# Substitutions in a nanobody designed against a putative Fis-like DNA-binding protein

The target was a putative Fis-like DNA-binding protein from Gammaproteobacteria.

Target sequence: MESPEMRKPELTLAQADSRDTLRNCVRRSLNDFFRNLDGENVSELYDTVLAEMEIPLLEKVLEYTRGNQTRAAEMLGLNRGTLRKKLKQYGLL

Starting nanobody (VHH) binder, numbered sequentially along the chain: QVQLVESGGGLVQAGGSLRLSCAASGSISKYYPMGWYRQAPGKQRELVAAISPLFKTEYADSVKGRFTLSRDNAKNTVYLQMNSLKPEDTAVYYCNVLRRGRYWGQGTQVTVSS

Co-folded model of the target and the binder:
């Protein structure tokens, strides 16, 4: 690992191909989803896609803060109550 | 809590088809992959198929091309369409939410006769 290590504000991969950005990962997943969508009934797509992002975000921040929800809320820019509602919604408590 | 109810098993001749259903209760199940495992007598439980909330599927090599897993997020239900069944597919089939391996249904018996 001789390259500078990317940090959390580094969701844009300056030294890597831009295909690795979070935005592009979401695009690729949705491209695959819509490409393979063959007559299936799709509901709650907004909630589903939002959860696919929120769950790993919450998990990683909680891992970083070693379960400290107050610090996690500060890092996320959420009040503690909002964070706790999301954790309960996703079964992460 | 997540509760899982499997249905659709039965006795079928080789070459036949069955469709298994797994209805999940509980609000968290729609946010996680769901799958089917099976356990034949004297064998370990093995993964058969899994499907993500965005419908990405994975299959065991032994069932690829014969089994199709689908998901209805509005009904919190996954379906396993099993075609070209073989005696080797005989097992109890269990539904699982792949968040925590402890959310299992009671299982549904599939028996494939020669």
């Amino acid at each position: 690992m001789e390259s500078p290590e990317m940090r959390k504000p580094e969701l844009t991969l300056a030294q890597a191909d831009s295909r690795d950005t979070l935005r592009n990962c979401v695009r690729r997943s949705l491209n695959d989803f819509f490409r393979n969508l063959d007559g299936e009934n799709v509901s709650e797509l907004y909630d589903t896609v939002l959860a696919e992002m929120e769950i790993p975000l919450l998990e990683k921040v909680l891992e970083y803060t070693r379960g400290n929800q107050t610090r996690a809320a500060e890092m996320l820019g959420l009040n503690r109550g909002t964070l706790r509602k999301k954790l309960k919604q996703y079964g992460l408590l | 809590q997540v509760q899982l109810v499997e249905s659709g098993g039965g006795l079928v001749q080789a070459g036949g088809s069955l469709r298994l259903s797994c209805a999940a209760s509980g609000s968290i199940s729609k946010y996680y992959p769901m799958g089917w495992y099976r356990q034949a007598p004297g064998k370990q439980r093995e993964l058969v198929a899994a499907i993500s909330p965005l419908f990405k599927t994975e299959y065991a090599d032994s069932v690829k091309g014969r089994f199709t897993l689908s998901r209805d997020n509005a009904k919190n239900t996954v379906y396993l369409q099993m075609n070209s069944l073989k005696p080797e597919d005989t097992a109890v089939y269990y539904c699982n939410v792949l968040r925590r391996g402890r959310y299992w249904g009671q299982g549904t018996q599939v028996t494939v006769s020669s």

All structures and substitution effects were computed, and none was measured experimentally.

## Leu54Tyr and Arg100Tyr

The Leu54Tyr/Arg100Tyr mutant was predicted to bind far less strongly than the starting design, which remained the incumbent (the best design so far). Binder Leu54, in CDR2, had packed against target Thr48 and Glu52, while Arg100, in CDR3, had hydrogen-bonded to the backbone of target Gly91. The mutant could not be placed reliably on the target. A bulky ring may have fitted poorly at either site, but the two effects could not be separated.

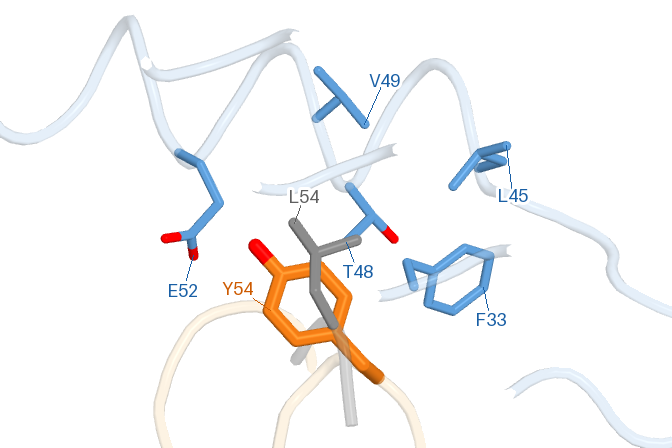
Leu54Tyr near target Phe33, Thr48 and Glu52, with the old side chain in gray, the new one in orange and target residues in blue. Only one of the repeated predictions is pictured each time, with dashes for its possible hydrogen bonds; the text goes by what most predictions agree on, which may be fewer bonds.

## Ile28Phe and Ser29Ala

The predicted change in binding for Ile28Phe/Ser29Ala was an increase, and this mutant became the incumbent. In CDR1, Ile28 had rested against target Tyr90; Phe28 kept that contact and also reached target Gly91. Binder residue 29 made no persistent contact as either serine or alanine. The broader aromatic side chain plausibly covered the end of the target helix better, although neither substitution was tested alone.

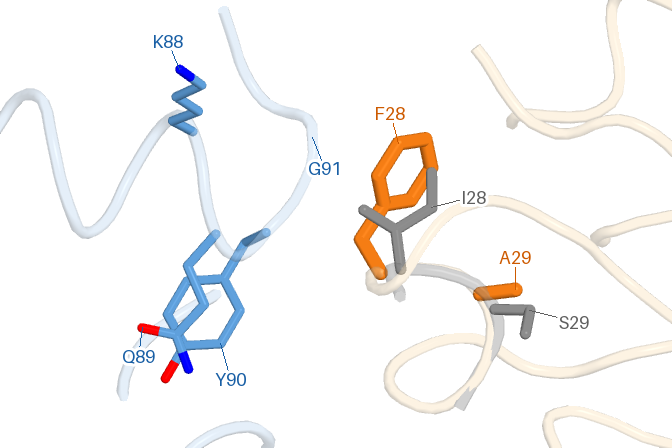
Ile28Phe and Ser29Ala, with target Lys88, Gln89, Tyr90 and Gly91.

## Lys30Glu and Tyr31His

For the binder carrying Lys30Glu and Tyr31His, modelled association was strongly disfavored relative to the incumbent. In CDR1, Lys30 had formed salt bridges with target Glu44 and Asp47. Its neighbor Tyr31 had hydrogen-bonded to target Asp47 and Gln89 and packed against both, as well as Ala51, Ile55 and Tyr90. No dependable complex emerged. Glutamate would probably be repelled by the acidic patch, and histidine may be too short to replace tyrosine.

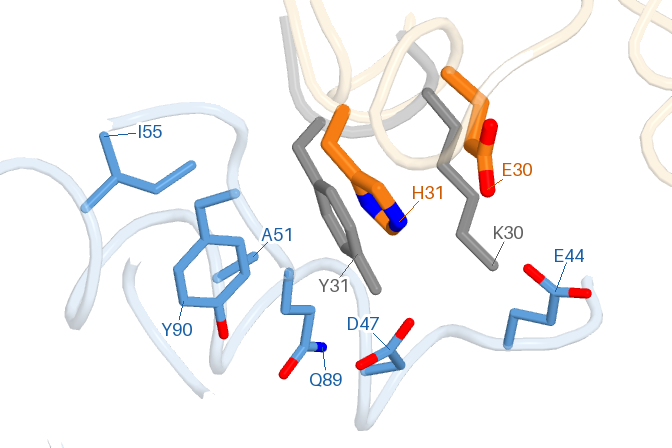
Tyr31His and Lys30Glu laid onto the incumbent's pose, near target Glu44, Asp47, Gln89 and Tyr90.

## Phe28Leu and Tyr31Asn

The Phe28Leu/Tyr31Asn mutant lost much of its predicted affinity, and its binding orientation was uncertain. Both substitutions removed CDR1 rings that had lain against target Tyr90. Asparagine can form hydrogen bonds, but it probably lacked the reach and flat surface that let tyrosine link target Asp47 and Gln89 while covering Ala51.

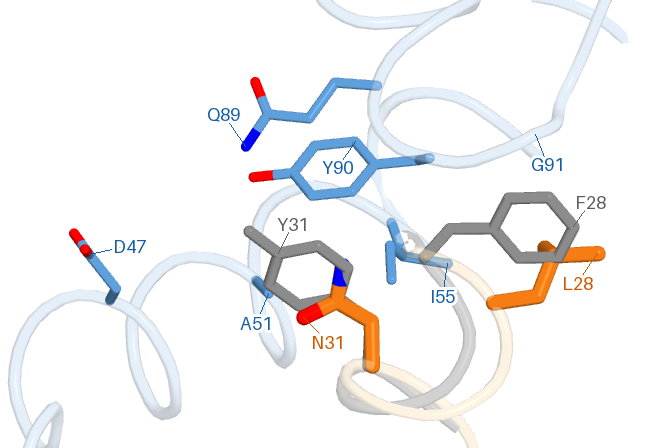
Tyr31Asn and Phe28Leu, with target Asp47, Ala51, Gln89, Tyr90 and Gly91.

## Tyr31Gly and Phe55Glu

The Tyr31Gly/Phe55Glu mutant was expected to bind much more weakly than the incumbent. Glycine removed the side chain responsible for the hydrogen bonds and packing of binder Tyr31. In CDR2, glutamate replaced a ring that had contacted target Phe33. Emptying the Tyr31 site seemed a likely cause, but there was no trustworthy model of the complex to support this.

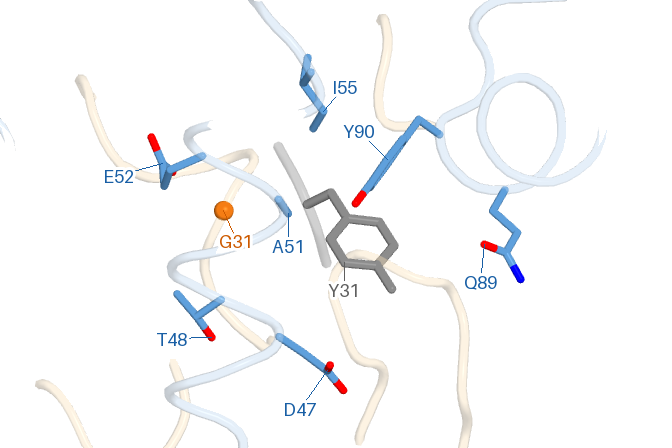
Tyr31Gly among target Asp47, Ala51, Ile55, Gln89 and Tyr90.

## Tyr32Leu and Pro53Arg

For Tyr32Leu/Pro53Arg, the computed effect on binding was a large decrease. Tyr32, in CDR1, had packed against target Ile55 and hydrogen-bonded to the backbone of target Tyr90, while Pro53, in CDR2, had rested on target Glu52. The mutant's position was unresolved. Leucine cannot supply that hydrogen bond, and arginine, despite a charge complementary to Glu52, may have crowded the site or loosened the loop.

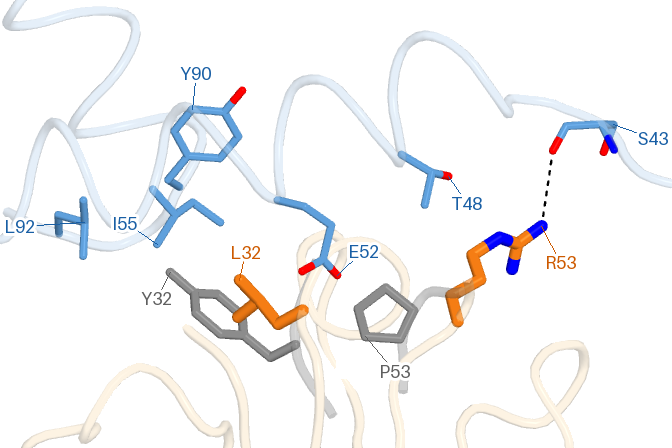
Pro53Arg and Tyr32Leu, with target Thr48, Glu52, Ile55 and Tyr90.

## Lys56Asn and Arg100Leu

With Lys56Asn and Arg100Leu, predicted association was about on par with the incumbent, and neither substitution was kept. CDR2 residue 56 had no stable contact before or after. Binder Leu100 gave up the hydrogen bond to target Gly91, and binder Pro53 no longer packed against target Glu52. Both contacts therefore appeared dispensable in this background.

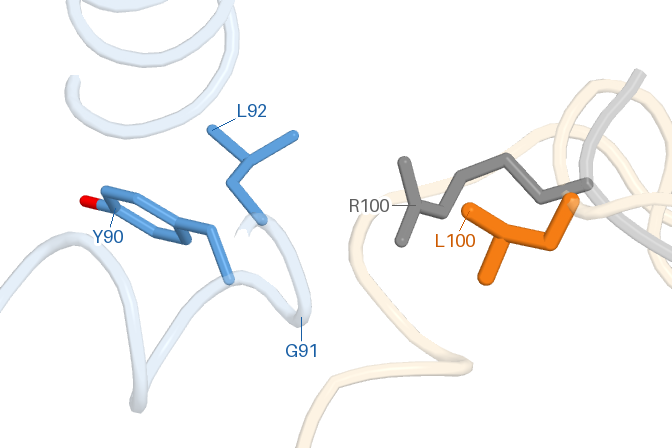
Arg100Leu near target Tyr90, Gly91 and Leu92.

## Tyr32Phe, Pro53Arg, Leu54Ile and Phe55Val

The mutant combining Tyr32Phe, Pro53Arg, Leu54Ile and Phe55Val suffered a large loss of predicted affinity. Phenylalanine at binder position 32 lacked the hydroxyl for bonding to the target Tyr90 backbone. The other substitutions reshaped the CDR2 stretch that had met target Glu52, Thr48 and Phe33. With no credible bound arrangement, the loss could not be assigned to any one of them.

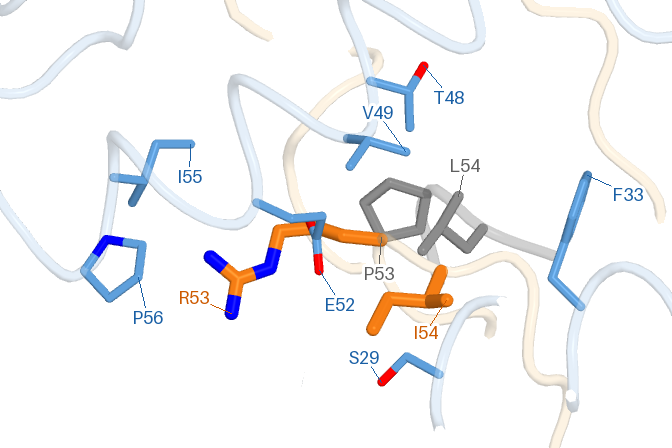
Leu54Ile and Pro53Arg superimposed on the incumbent's pose, near target Phe33, Thr48 and Glu52.

## Phe55Lys and Arg99Thr

The Phe55Lys/Arg99Thr mutant was predicted to bind more strongly, and both substitutions were carried forward. Binder Phe55 had packed against target Phe33, whereas Lys55 only grazed Phe33 and Glu40. CDR3 residue 99 had no lasting contact in either form, and binder Tyr31 lost its contact with target Ile55. Lysine may have suited the acidic surroundings, but the contacts did not account for the gain.

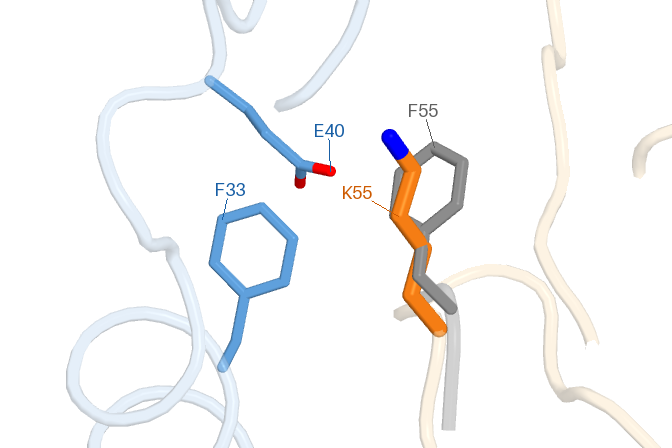
Phe55Lys beside target Phe33 and Glu40.

## Met34Arg and Lys56Asn

For Met34Arg/Lys56Asn, essentially no change in binding was computed, and the incumbent was retained. Neither position 34 in CDR1 nor position 56 in CDR2 engaged the target consistently, before or after substitution. That agreed with the neutral result, as did the unchanged net charge.

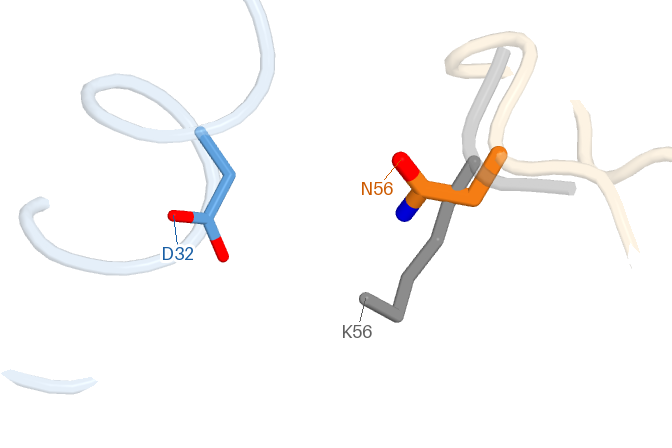
Lys56Asn near target Asp32.

## Ser52Thr and Glu58Asn

For the binder carrying Ser52Thr and Glu58Asn, predicted association was heavily disfavored relative to the incumbent. Neither CDR2 residue had been in steady contact with the target, yet the mutant had no well-defined placement. The contacts offered no explanation; an indirect effect on loop shape was possible.

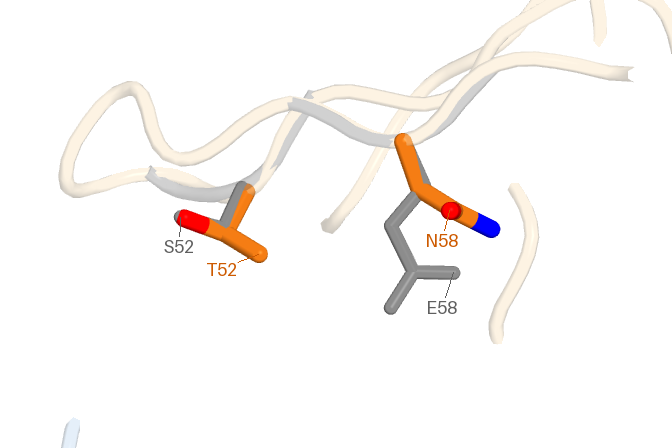
Ser52Thr and Glu58Asn laid onto the incumbent's pose, with no target residue close enough to be drawn.

## Ser27Thr and Arg100Asn

The Ser27Thr/Arg100Asn mutant lost a great deal of modelled affinity and gave no reliable complex. Ser27, in CDR1, had only brushed target Gln89, and binder Arg100 had bonded to the target Gly91 backbone. Because the earlier mutant containing Arg100Leu had tolerated losing that bond, its removal alone was an unconvincing explanation.

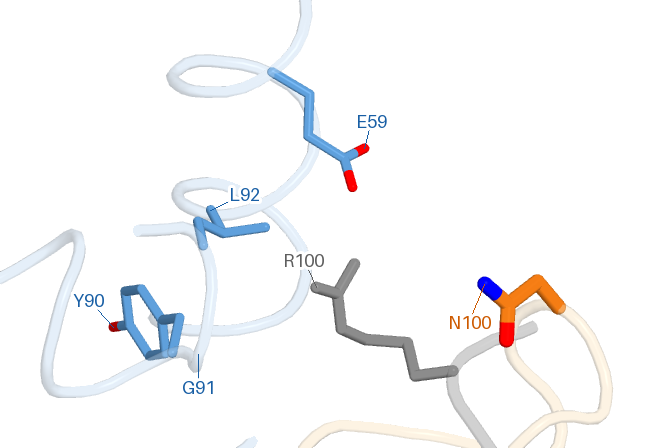
Arg100Asn superimposed on the incumbent's pose, near target Glu59, Tyr90, Gly91 and Leu92.

## Tyr32Phe, Leu54Phe, Lys55Met and Lys56Tyr

The mutant with Tyr32Phe, Leu54Phe, Lys55Met and Lys56Tyr was expected to bind far less strongly, and it could not be positioned with confidence. Binder Leu54 had nestled against target Phe33 and Thr48, whereas the two lysines had made little or no contact. Loss of the binder Tyr32 hydroxyl and a larger ring at position 54 were both plausible causes. Each echoed an earlier unfavorable mutant, but neither was isolated.

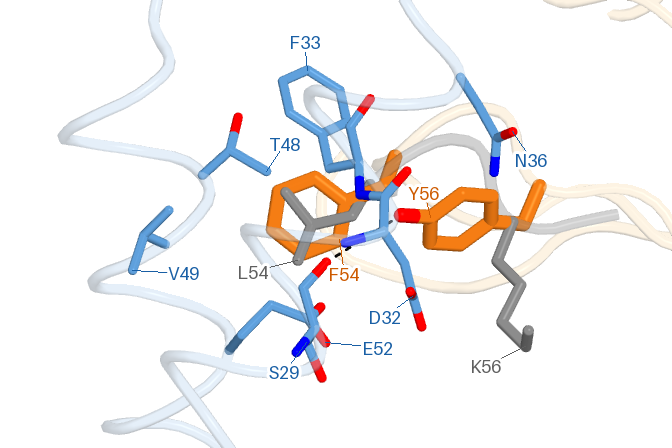
Leu54Phe and Lys56Tyr, with target Asp32, Phe33, Thr48 and Glu52.

## Met34Arg, Glu58Asn, Leu98Asp and Arg102Gln

The computed effect of Met34Arg, Glu58Asn, Leu98Asp and Arg102Gln was an increase in binding, and all four entered the incumbent. None of these positions, in CDR1 (34), CDR2 (58) and CDR3 (98 and 102), held a stable target contact before or after. The gain was thus unexplained by contacts and might have reflected better support of the binding loops. Glu58Asn, previously part of an unfavorable pair, was evidently acceptable in this combination.

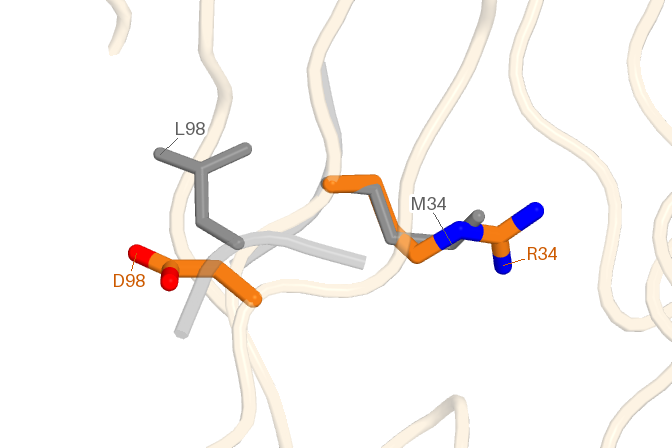
Met34Arg and Leu98Asp, with no target residue near enough to be drawn.

## Phe28Ile, Arg34Met, Arg100Leu and Gly101Pro

With Phe28Ile, Arg34Met, Arg100Leu and Gly101Pro, modelled association was strongly disfavored relative to the new incumbent. Binder Ile28 still met target Tyr90 and Gly91, and binder Leu100 lost only a glancing contact with target Glu59. Binder residues 34 and 101 remained without regular partners. These small differences did not explain so large a drop. Proline may have distorted CDR3, and the two reversions to starting residues may have contributed.

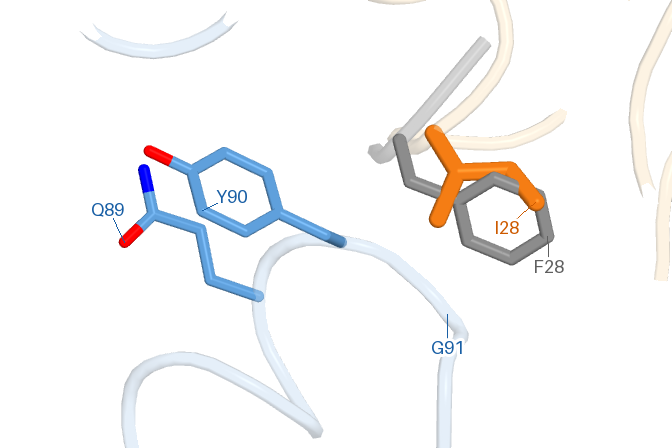
Phe28Ile beside target Gln89, Tyr90 and Gly91.

## Phe28Glu and Tyr31Phe

The Phe28Glu/Tyr31Phe mutant lost much of its computed affinity, and no convincing binding mode was found. Glutamate put a charge where binder Phe28 had covered target Tyr90 and Gly91. Phenylalanine preserved the ring of binder Tyr31 but lacked its hydroxyl for bonding to target Asp47 and Gln89. Either change could have undermined the CDR1 contact surface.

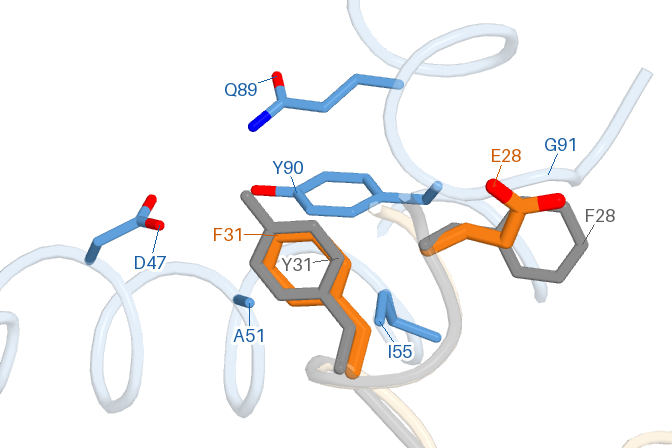
Tyr31Phe and Phe28Glu laid onto the incumbent's pose, near target Asp47, Gln89, Tyr90 and Gly91.

## Phe28Pro and Tyr31Phe

The Phe28Pro/Tyr31Phe mutant was predicted to bind much more weakly, in a shifted pose. Binder Pro28 still contacted target Tyr90 and Gly91. Binder Phe31 stayed against target Ala51 and Tyr90 but lost both hydrogen bonding and packing with Asp47 and Gln89. A new salt bridge from binder Lys55 to target Glu40 did not compensate. This suggested that the Tyr31 hydroxyl helped fix the binder's position, although proline could also have altered the loop.

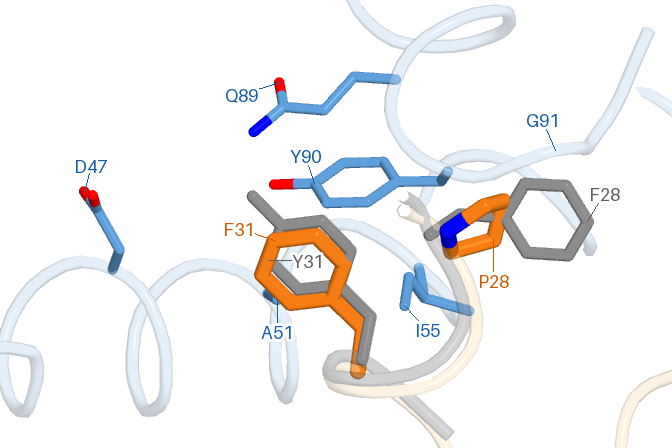
Tyr31Phe and Phe28Pro, with target Asp47, Ala51, Gln89, Tyr90 and Gly91.

## Tyr31Ile, Tyr32Leu, Pro53Arg and Arg100Phe

For Tyr31Ile, Tyr32Leu, Pro53Arg and Arg100Phe together, the predicted change in binding was a steep decrease. The aliphatic side chains could not reproduce the tyrosines' hydrogen bonds to target Asp47, Gln89 and Tyr90. Binder Pro53 had lain against target Glu52, and binder Arg100 had only skimmed target Glu59. The bound geometry was uncertain, but hydrophobic bulk seemed a poor substitute for the two tyrosines.

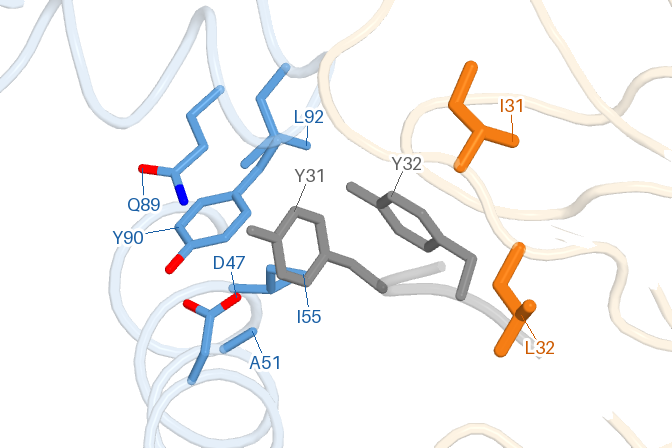
Tyr31Ile and Tyr32Leu superimposed on the incumbent's pose, near target Asp47, Ile55, Gln89 and Tyr90.

## Phe28Ile, Arg34Met, Ser52Thr and Lys56Ile

For the binder carrying Phe28Ile, Arg34Met, Ser52Thr and Lys56Ile, predicted association was disfavored relative to the incumbent. Binder Ile28 retained contact with target Tyr90 and Gly91, and binder residues 34 and 52 still had no consistent partner. Binder residue 56 exchanged a faint contact with target Asp32 for one with target Ser29. Elsewhere in CDR2, Lys55 gained a salt bridge to target Glu40, while Leu54 lost its packing against target Phe33. Poorer nonpolar packing may have outweighed the added charge pair.

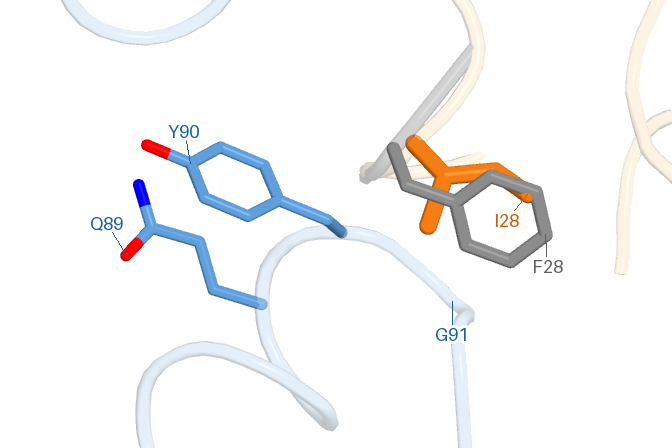
Phe28Ile near target Gln89, Tyr90 and Gly91.

## The final design and the target's preferences

The best design combined Ile28Phe, Ser29Ala, Met34Arg, Phe55Lys, Glu58Asn, Leu98Asp, Arg99Thr and Arg102Gln. Its predicted binding was far better than that of the starting design, and its interface was modelled with moderate confidence.

Final sequence: QVQLVESGGGLVQAGGSLRLSCAASGSFAKYYPRGWYRQAPGKQRELVAAISPLKKTNYADSVKGRFTLSRDNAKNTVYLQMNSLKPEDTAVYYCNVDTRGQYWGQGTQVTVSS

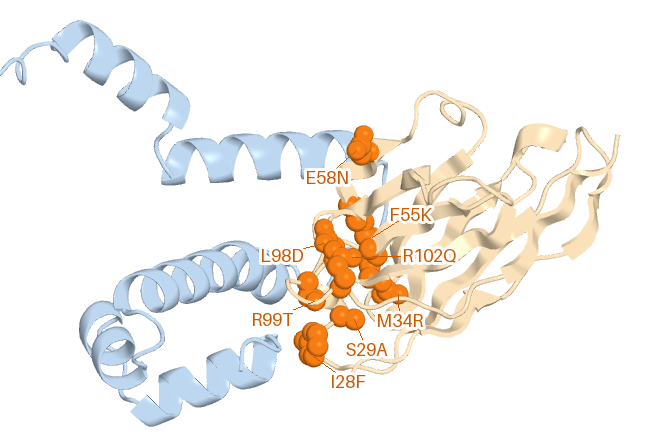
The whole final complex, with the target in pale blue, the binder in pale orange and side chains that differ from the start as orange spheres.

The predictions favored an interface carried mainly by CDR1, although substitutions always came in groups, so preferences at single positions remained inferences. Binder position 31 called for tyrosine, combining packing against target Ala51 and Tyr90 with hydrogen bonds to Asp47 and Gln89. A second tyrosine at 32 covered target Ile55 and bonded to the Tyr90 backbone. Phenylalanine was preferred at 28, over target Tyr90 and Gly91, and lysine at 30, opposite target Glu44. In CDR2, the favored designs kept a compact proline at 53 against target Glu52 and a leucine at 54, which finally met target Phe33 and Thr48. Position 55 did not need a ring, and CDR3 contributed little direct contact.

The predictions disfavored every mutant that replaced binder Tyr31, Tyr32, Pro53 or Leu54, even conservatively, as well as those placing glutamate at 28, 30 or 55. An added salt bridge to target Glu40 did not rescue designs that had lost other contacts. Predicted gains came from preserving this core while varying the residues around it, where effects could be large in either direction and were often not evident from contacts.